Substitutions in a nanobody directed at a DUF5659 domain-containing protein from Ignavibacteriota

Target sequence: MYKTKDFYLTAVLVLQGYKIKEHINENNKSVFYFEDSEGLRALVQDYFYDKVRVSPHQFQTSIKTVKALMYN

Starting nanobody, numbered sequentially along the chain: QVQLQESGGGLVQAGGSLRLSCAASGNTDNIYETGWYRQAPGKEREFVASIDSGGSTDYADSVKGRFTISRDNAKNTVYLQMNSLKPEDTAVYYCAVIRLVPGPGFEVEQYWGQGTQVTVSS

Computed backbone of the complex, before any changes:
Amino acid sequence: MYKTKDFYLTAVLVLQGYKIKEHINENNKSVFYFEDSEGLRALVQDYFYDKVRVSPHQFQTSIKTVKALMYN
Amino acid sequence: QVQLQESGGGLVQAGGSLRLSCAASGNTDNIYETGWYRQAPGKEREFVASIDSGGSTDYADSVKGRFTISRDNAKNTVYLQMNSLKPEDTAVYYCAVIRLVPGPGFEVEQYWGQGTQVTVSS
């Protein structure tokens, strides 16, 4: 499992079709889990190297998806 | 740490109105969004309404046109005005806050209030 606490990275992963497998809230801090894959790791690297480009409206939609999961 | 105190719940007849309040205290910096959620017995918790730091609002389809979310920044309080209430609106209503905290990335913190009961009689 790949895990991250980064909210915007999580939204980018969701936008690109990766599914959040689990959300855990520990001491009021959210942790998001994804099934690990080489495609996911490549996207994570591209994200931190500032190589990802997204539609602003699609990004807004993915943020809403992440928030909806947090409230379950 | 953020503490949330809900108030304004109660018993009301169908067609009536209530106004819920969510007062935030503690470390209220970096609040990204405040929302209202509700849970009826035997059902999953569901989204009702939210307001972000820029004032943009969102509503569940089931409450659009009947409920209004608003914020008083001077009081650190978010309100939910509930009009045209229906028996289906009967639930415990929870206030929730998301803080977005800078670090190596942007980490998210989530806080919940204790809930306030809304009961709508037919």

All structures and binding outcomes were computed rather than measured.

(1) The first mutant carried Y32E in CDR1, where the binder's Tyr32 had rested against target Phe7. Relative to the starting design, predicted binding improved. Glu32 lay against target Lys67 and formed a salt bridge with it, while binder Glu109 gained contact with target Asn28. The charge pair was probably worth more than the aromatic contact it replaced. This mutant became the working design.

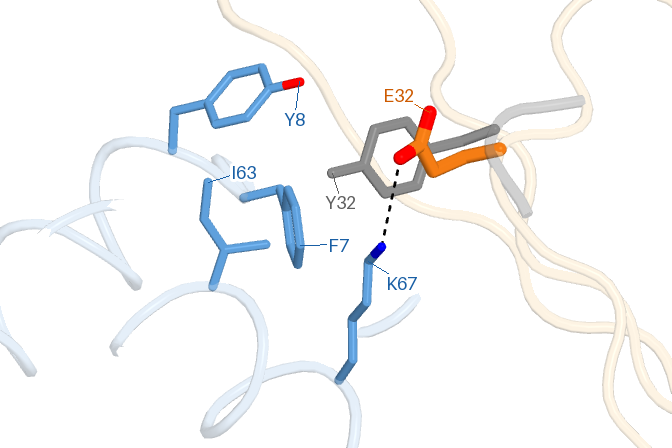
Y32E with target Phe7, Tyr8, Ile63 and Lys67, showing the old side chain in gray, the new one in orange and target residues in blue. The close-ups each come from a single predicted structure, whose polar contacts are dashed; the description keeps to bonds found in a majority of the models.

(2) E33I replaced the neighboring glutamate, which also touched target Lys67 and was salt-bridged to it. When it was introduced into the working design, modelled binding declined. Ile33 contacted target Lys67 and Tyr71 but could not pair with the lysine's charge, the likely cause of the decline. Nearby contacts also shifted, with binder Ala96 leaving Tyr71 and binder Ile98 leaving Lys67.

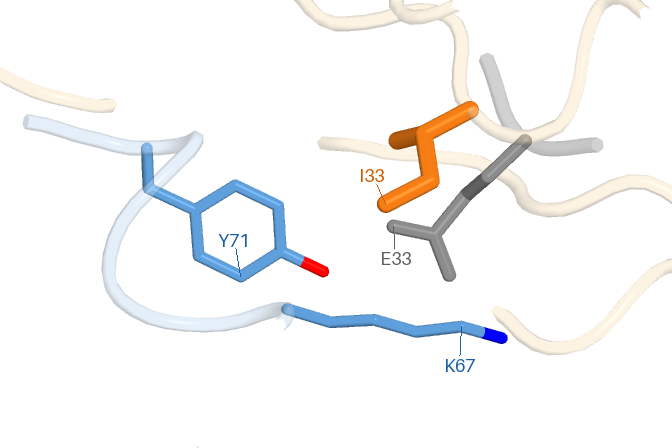
E33I with target Lys67 and Tyr71.

(3) E32A removed the glutamate that had paired with target Lys67 since the first mutant. This variant was predicted to be a weaker binder than the working design. Ala32 made no lasting contact with the target, suggesting that the earlier gain came from the acid itself and not merely from removing tyrosine.

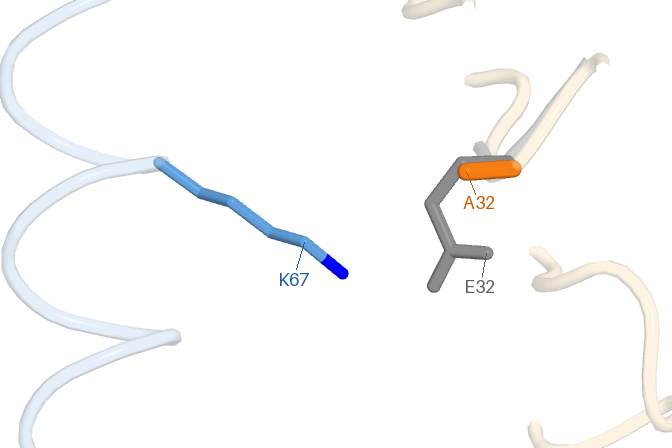
E32A with target Lys67.

(4) E33V put a small branched side chain in place of the other acid paired with target Lys67. The expected effect on affinity was detrimental. Like isoleucine, Val33 touched target Lys67 and Tyr71, and the same neighboring contacts were lost. A smaller hydrophobic group apparently could not replace the salt bridge either.

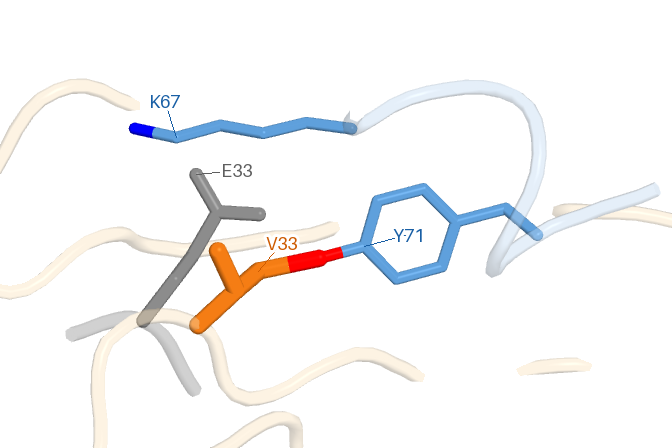
E33V with target Lys67 and Tyr71.

(5) Y111I altered a CDR3 tyrosine that lay against target Asn28. Relative to the working design, computed binding deteriorated. Ile111 still reached Asn28, but the adjacent binder Gln110 lost a backbone hydrogen bond to that residue. The aromatic ring may have helped hold this stretch in position.

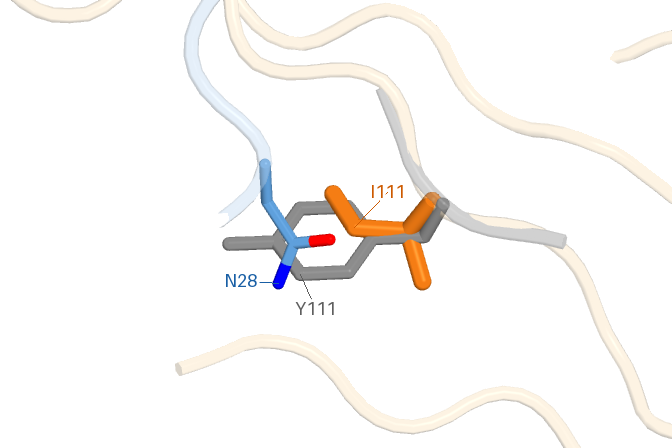
Y111I with target Asn28.

(6) Y111K exchanged the same ring beside target Asn28 for a flexible, positively charged chain. With this substitution in the working design, predicted binding fell. Lys111 only grazed Asn28, and the Gln110 hydrogen bond again disappeared, as did contacts of binder Val108 with target Phe32 and binder Glu109 with target Lys29. The bond lost in both mutants pointed to a supporting role for Tyr111, which was retained.

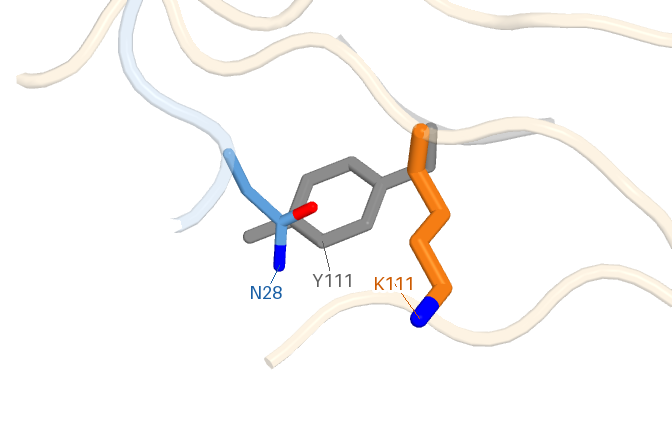
Y111K with target Asn28.

(7) E33M substituted a long, uncharged side chain for the glutamate bridging to target Lys67. The mutant was modelled as a weaker binder than the working design. Met33 touched target Lys67 and Tyr71 without a salt bridge, and contacts lost elsewhere included that of binder Ala96 with Tyr71. Since an unbranched residue also fared poorly, the missing charge seemed a better explanation than side-chain shape.

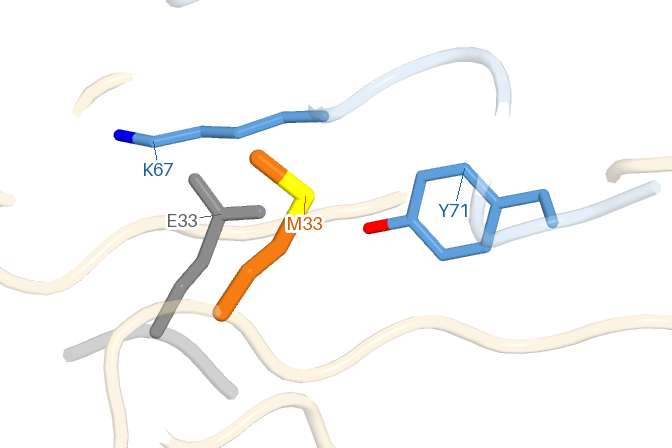
E33M with target Lys67 and Tyr71.

(8) E33D shortened that same partner of target Lys67 by a methylene group. Essentially no effect on affinity was expected. Asp33 preserved the salt bridge and added packing and hydrogen bonds with target Tyr71, although binder Leu100 lost contact with target Tyr8. Negative charge thus appeared to matter more here than length. The working design kept Glu33.

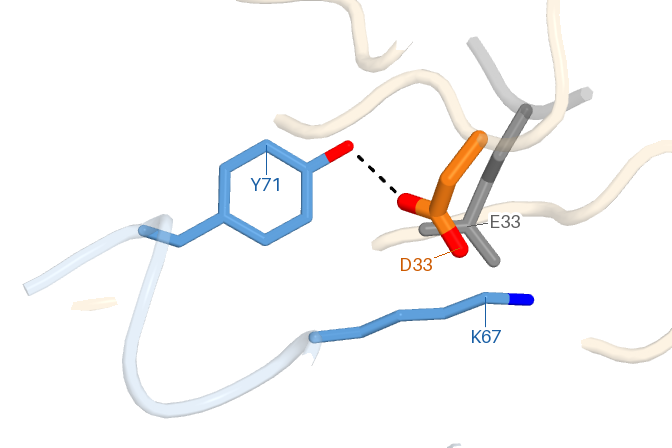
E33D with target Lys67 and Tyr71.

(9) G105V added a side chain to a CDR3 glycine that had only brushed target Asp6. Compared with the working design, predicted binding improved greatly. Val105 settled against Asp6, with no other contacts changing. Besides supplying surface, valine may have restricted a flexible backbone next to binder Phe106, whose main chain was hydrogen-bonded to that of target Phe7. The substitution was carried forward alongside Y32E.

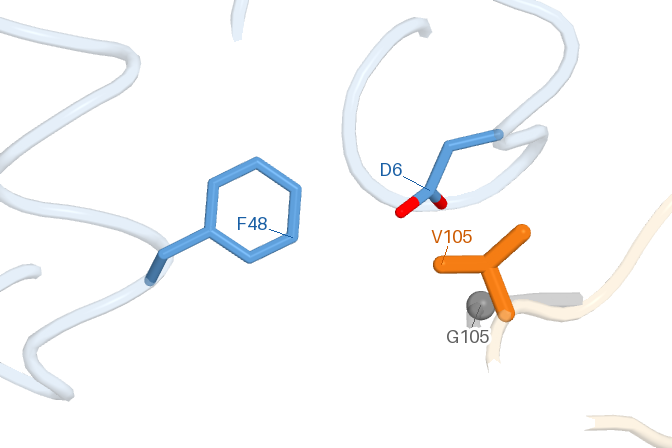
G105V with target Asp6 and Phe48.

(10) D58E lengthened a CDR2 aspartate that had no consistent contact with the target. When it was introduced into the working design, computed binding held steady. Glu58 reached target Lys64 and formed a salt bridge, but such a pair, if exposed to water, may scarcely repay the cost of ordering the side chains. It was not adopted.

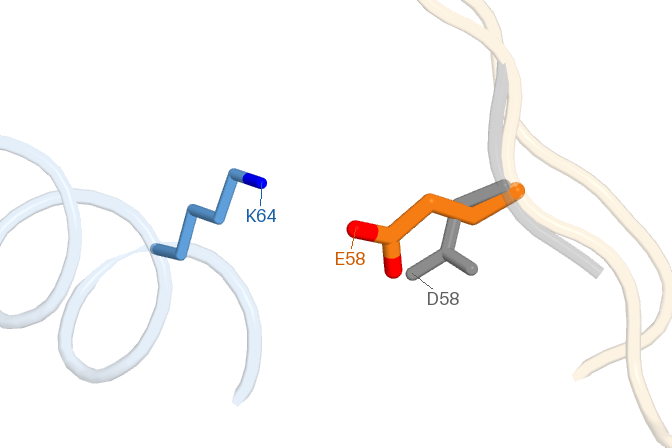
D58E with target Lys64.

(11) I98L moved the branch point of a CDR3 side chain nestled against target Lys67, Met70 and Tyr71. The variant was predicted to bind about as well as the working design. Leu98 touched the same helical residues, though binder Gln110 no longer leaned on Met70. The site seemed to accept either aliphatic shape, and Ile98 stayed.

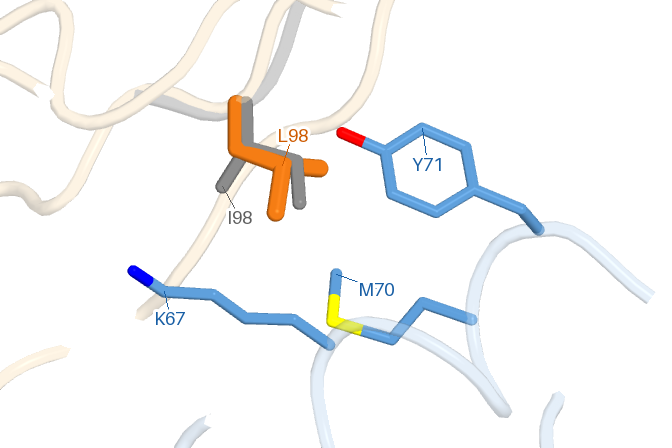
I98L with target Lys67, Met70 and Tyr71.

(12) F106Y added a hydroxyl to the CDR3 residue that lay against target Tyr8 and shared a main-chain hydrogen bond with target Phe7. The expected effect on affinity was negligible. Tyr106 kept both interactions and made no new ones, so the hydroxyl presumably found no partner. Phe106 was retained.

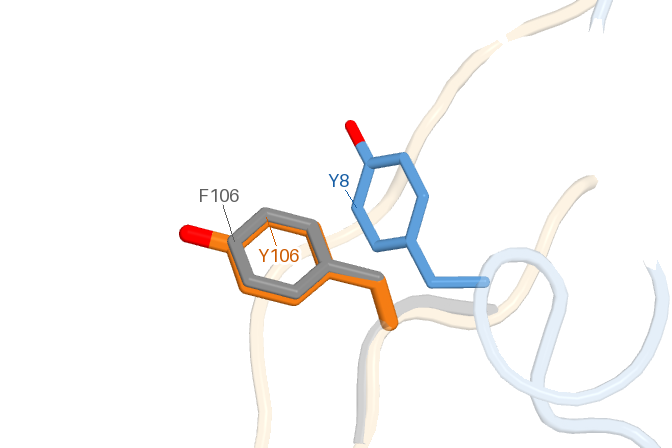
F106Y with target Tyr8.

(13) L100Y placed an aromatic ring where a CDR3 leucine had met target Phe7 and Tyr8. Relative to the working design, modelled binding deteriorated sharply. Tyr100 touched the same residues, so the contacts did not explain the loss. The larger, more rigid side chain may have fitted poorly against the target's rings.

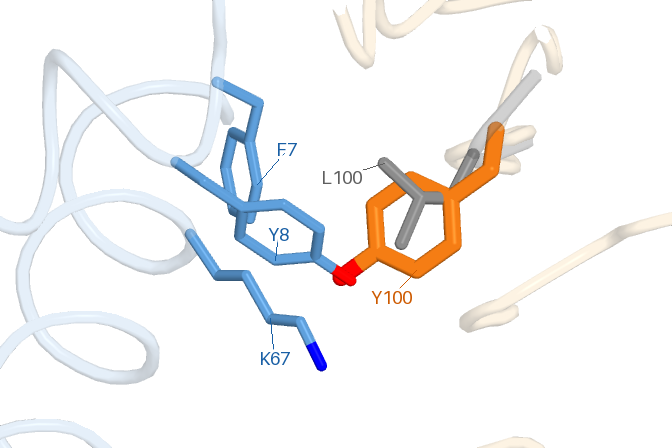
L100Y with target Phe7, Tyr8 and Lys67.

(14) V108A trimmed a CDR3 valine that contacted target Phe7, Phe32 and Met70 and was hydrogen-bonded, backbone to backbone, to target Ser30. Once it was introduced, predicted binding improved over the working design. Ala108 kept the hydrogen bond and the Met70 contact but no longer reached the phenylalanines. Packing against target Lys67 shifted from binder Glu32 to Glu33, with both salt bridges intact. The smaller residue may have let the loop sit more easily against the target strand. V108A joined the working design.

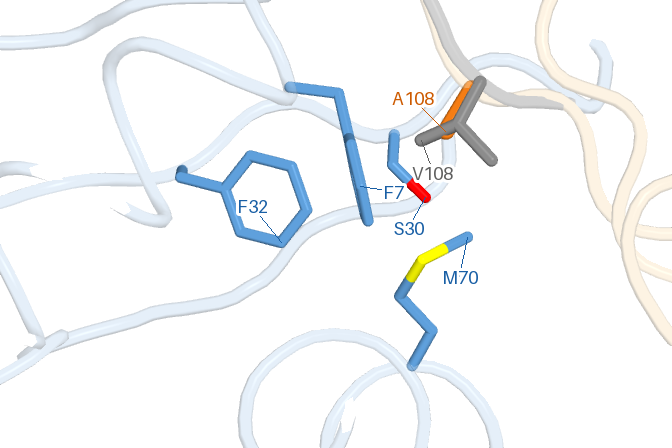
V108A with target Phe7, Ser30, Phe32 and Met70.

(15) V105R replaced the valine resting on target Asp6 with a long, basic residue. This mutant was computed to be a weaker binder than the working design. Arg105 touched Asp6 and extended to target Phe48, but formed no salt bridge with the aspartate. Like glycine, arginine lacks valine's branching near the backbone and may have steadied the loop less well.

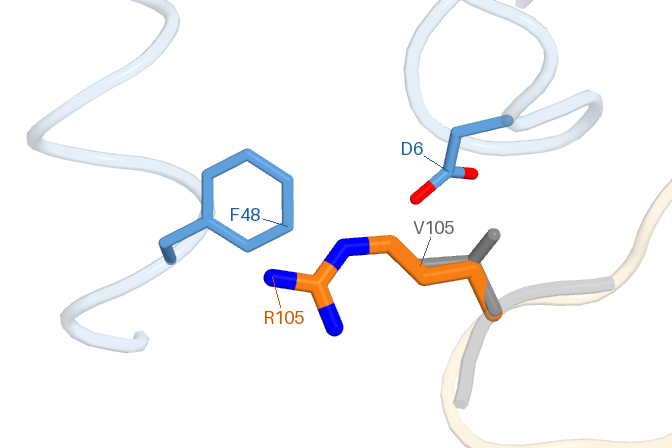
V105R with target Asp6 and Phe48.

(16) A108E introduced an acid where alanine touched target Met70 and bonded to the backbone of target Ser30. The predicted effect on affinity was strongly detrimental. Glu108 added contacts with target Phe7 and Ser30, including a further hydrogen bond to the serine, but binder Glu33 lost its salt bridge to target Lys67, and binder Ile98 drew away from that lysine. A bulky, charged group in this largely nonpolar site probably disturbed the fit, consistent with alanine's advantage over valine.

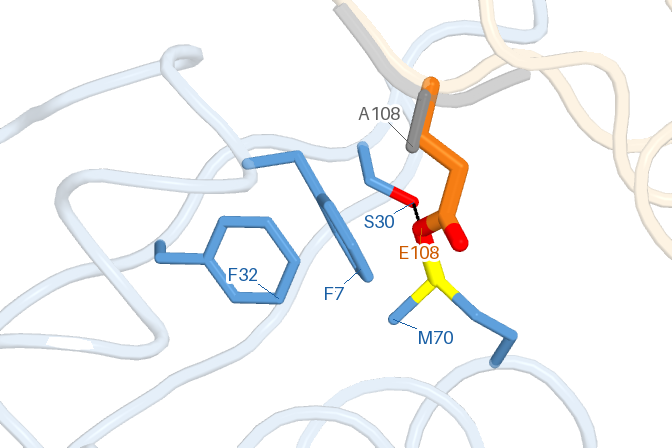
A108E with target Phe7, Ser30, Phe32 and Met70.

(17) E33D was tested again in the updated working design, where Glu33 lay against target Lys67, paired with its charge and hydrogen-bonded to target Tyr71. Predicted binding persisted essentially unchanged. Asp33 maintained these interactions and also packed against Tyr71, while binder Glu32 regained packing with Lys67 and binder Gln110 lost it with target Met70. The two acids again seemed interchangeable, and Glu33 remained.

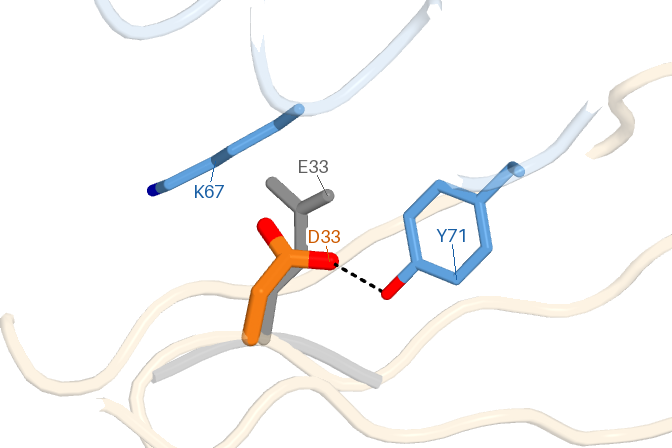
E33D with target Lys67 and Tyr71.

The best design overall was Y32E+G105V+V108A. It was predicted to bind far better than the starting nanobody, and its interface was modelled with confidence.

Final sequence: QVQLQESGGGLVQAGGSLRLSCAASGNTDNIEETGWYRQAPGKEREFVASIDSGGSTDYADSVKGRFTISRDNAKNTVYLQMNSLKPEDTAVYYCAVIRLVPGPVFEAEQYWGQGTQVTVSS

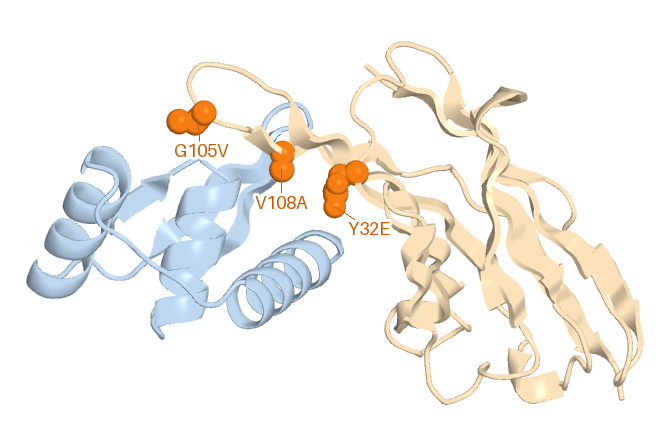
The final complex, with the target in pale blue, the binder in pale orange and the side chains that differ from the start as orange spheres.

The predictions favored a binder that met target Lys67 with acids at positions 32 and 33, the latter either glutamate or aspartate. Isoleucine or leucine at 98 covered target Lys67, Met70 and Tyr71, and binder Tyr37, Ala96 and Trp112, none of them varied, also lay against Tyr71. Further along CDR3, the preferences were leucine at 100 against target Phe7, valine at 105 against Asp6, phenylalanine or tyrosine at 106 against Tyr8, a small alanine at 108 beside Met70, and tyrosine at 111 against Asn28. Main-chain hydrogen bonds from binder positions 106, 108 and 110 to target Phe7, Ser30 and Asn28 anchored the loop, and binder Glu109 paired with target Lys29.

The predictions disfavored removing either CDR1 charge, placing isoleucine or lysine at 111, or using glycine or arginine at 105. The largest penalties came from tyrosine at 100 and glutamate at 108. Extra contacts alone, even a salt bridge to target Lys64, were no guarantee of better predicted binding.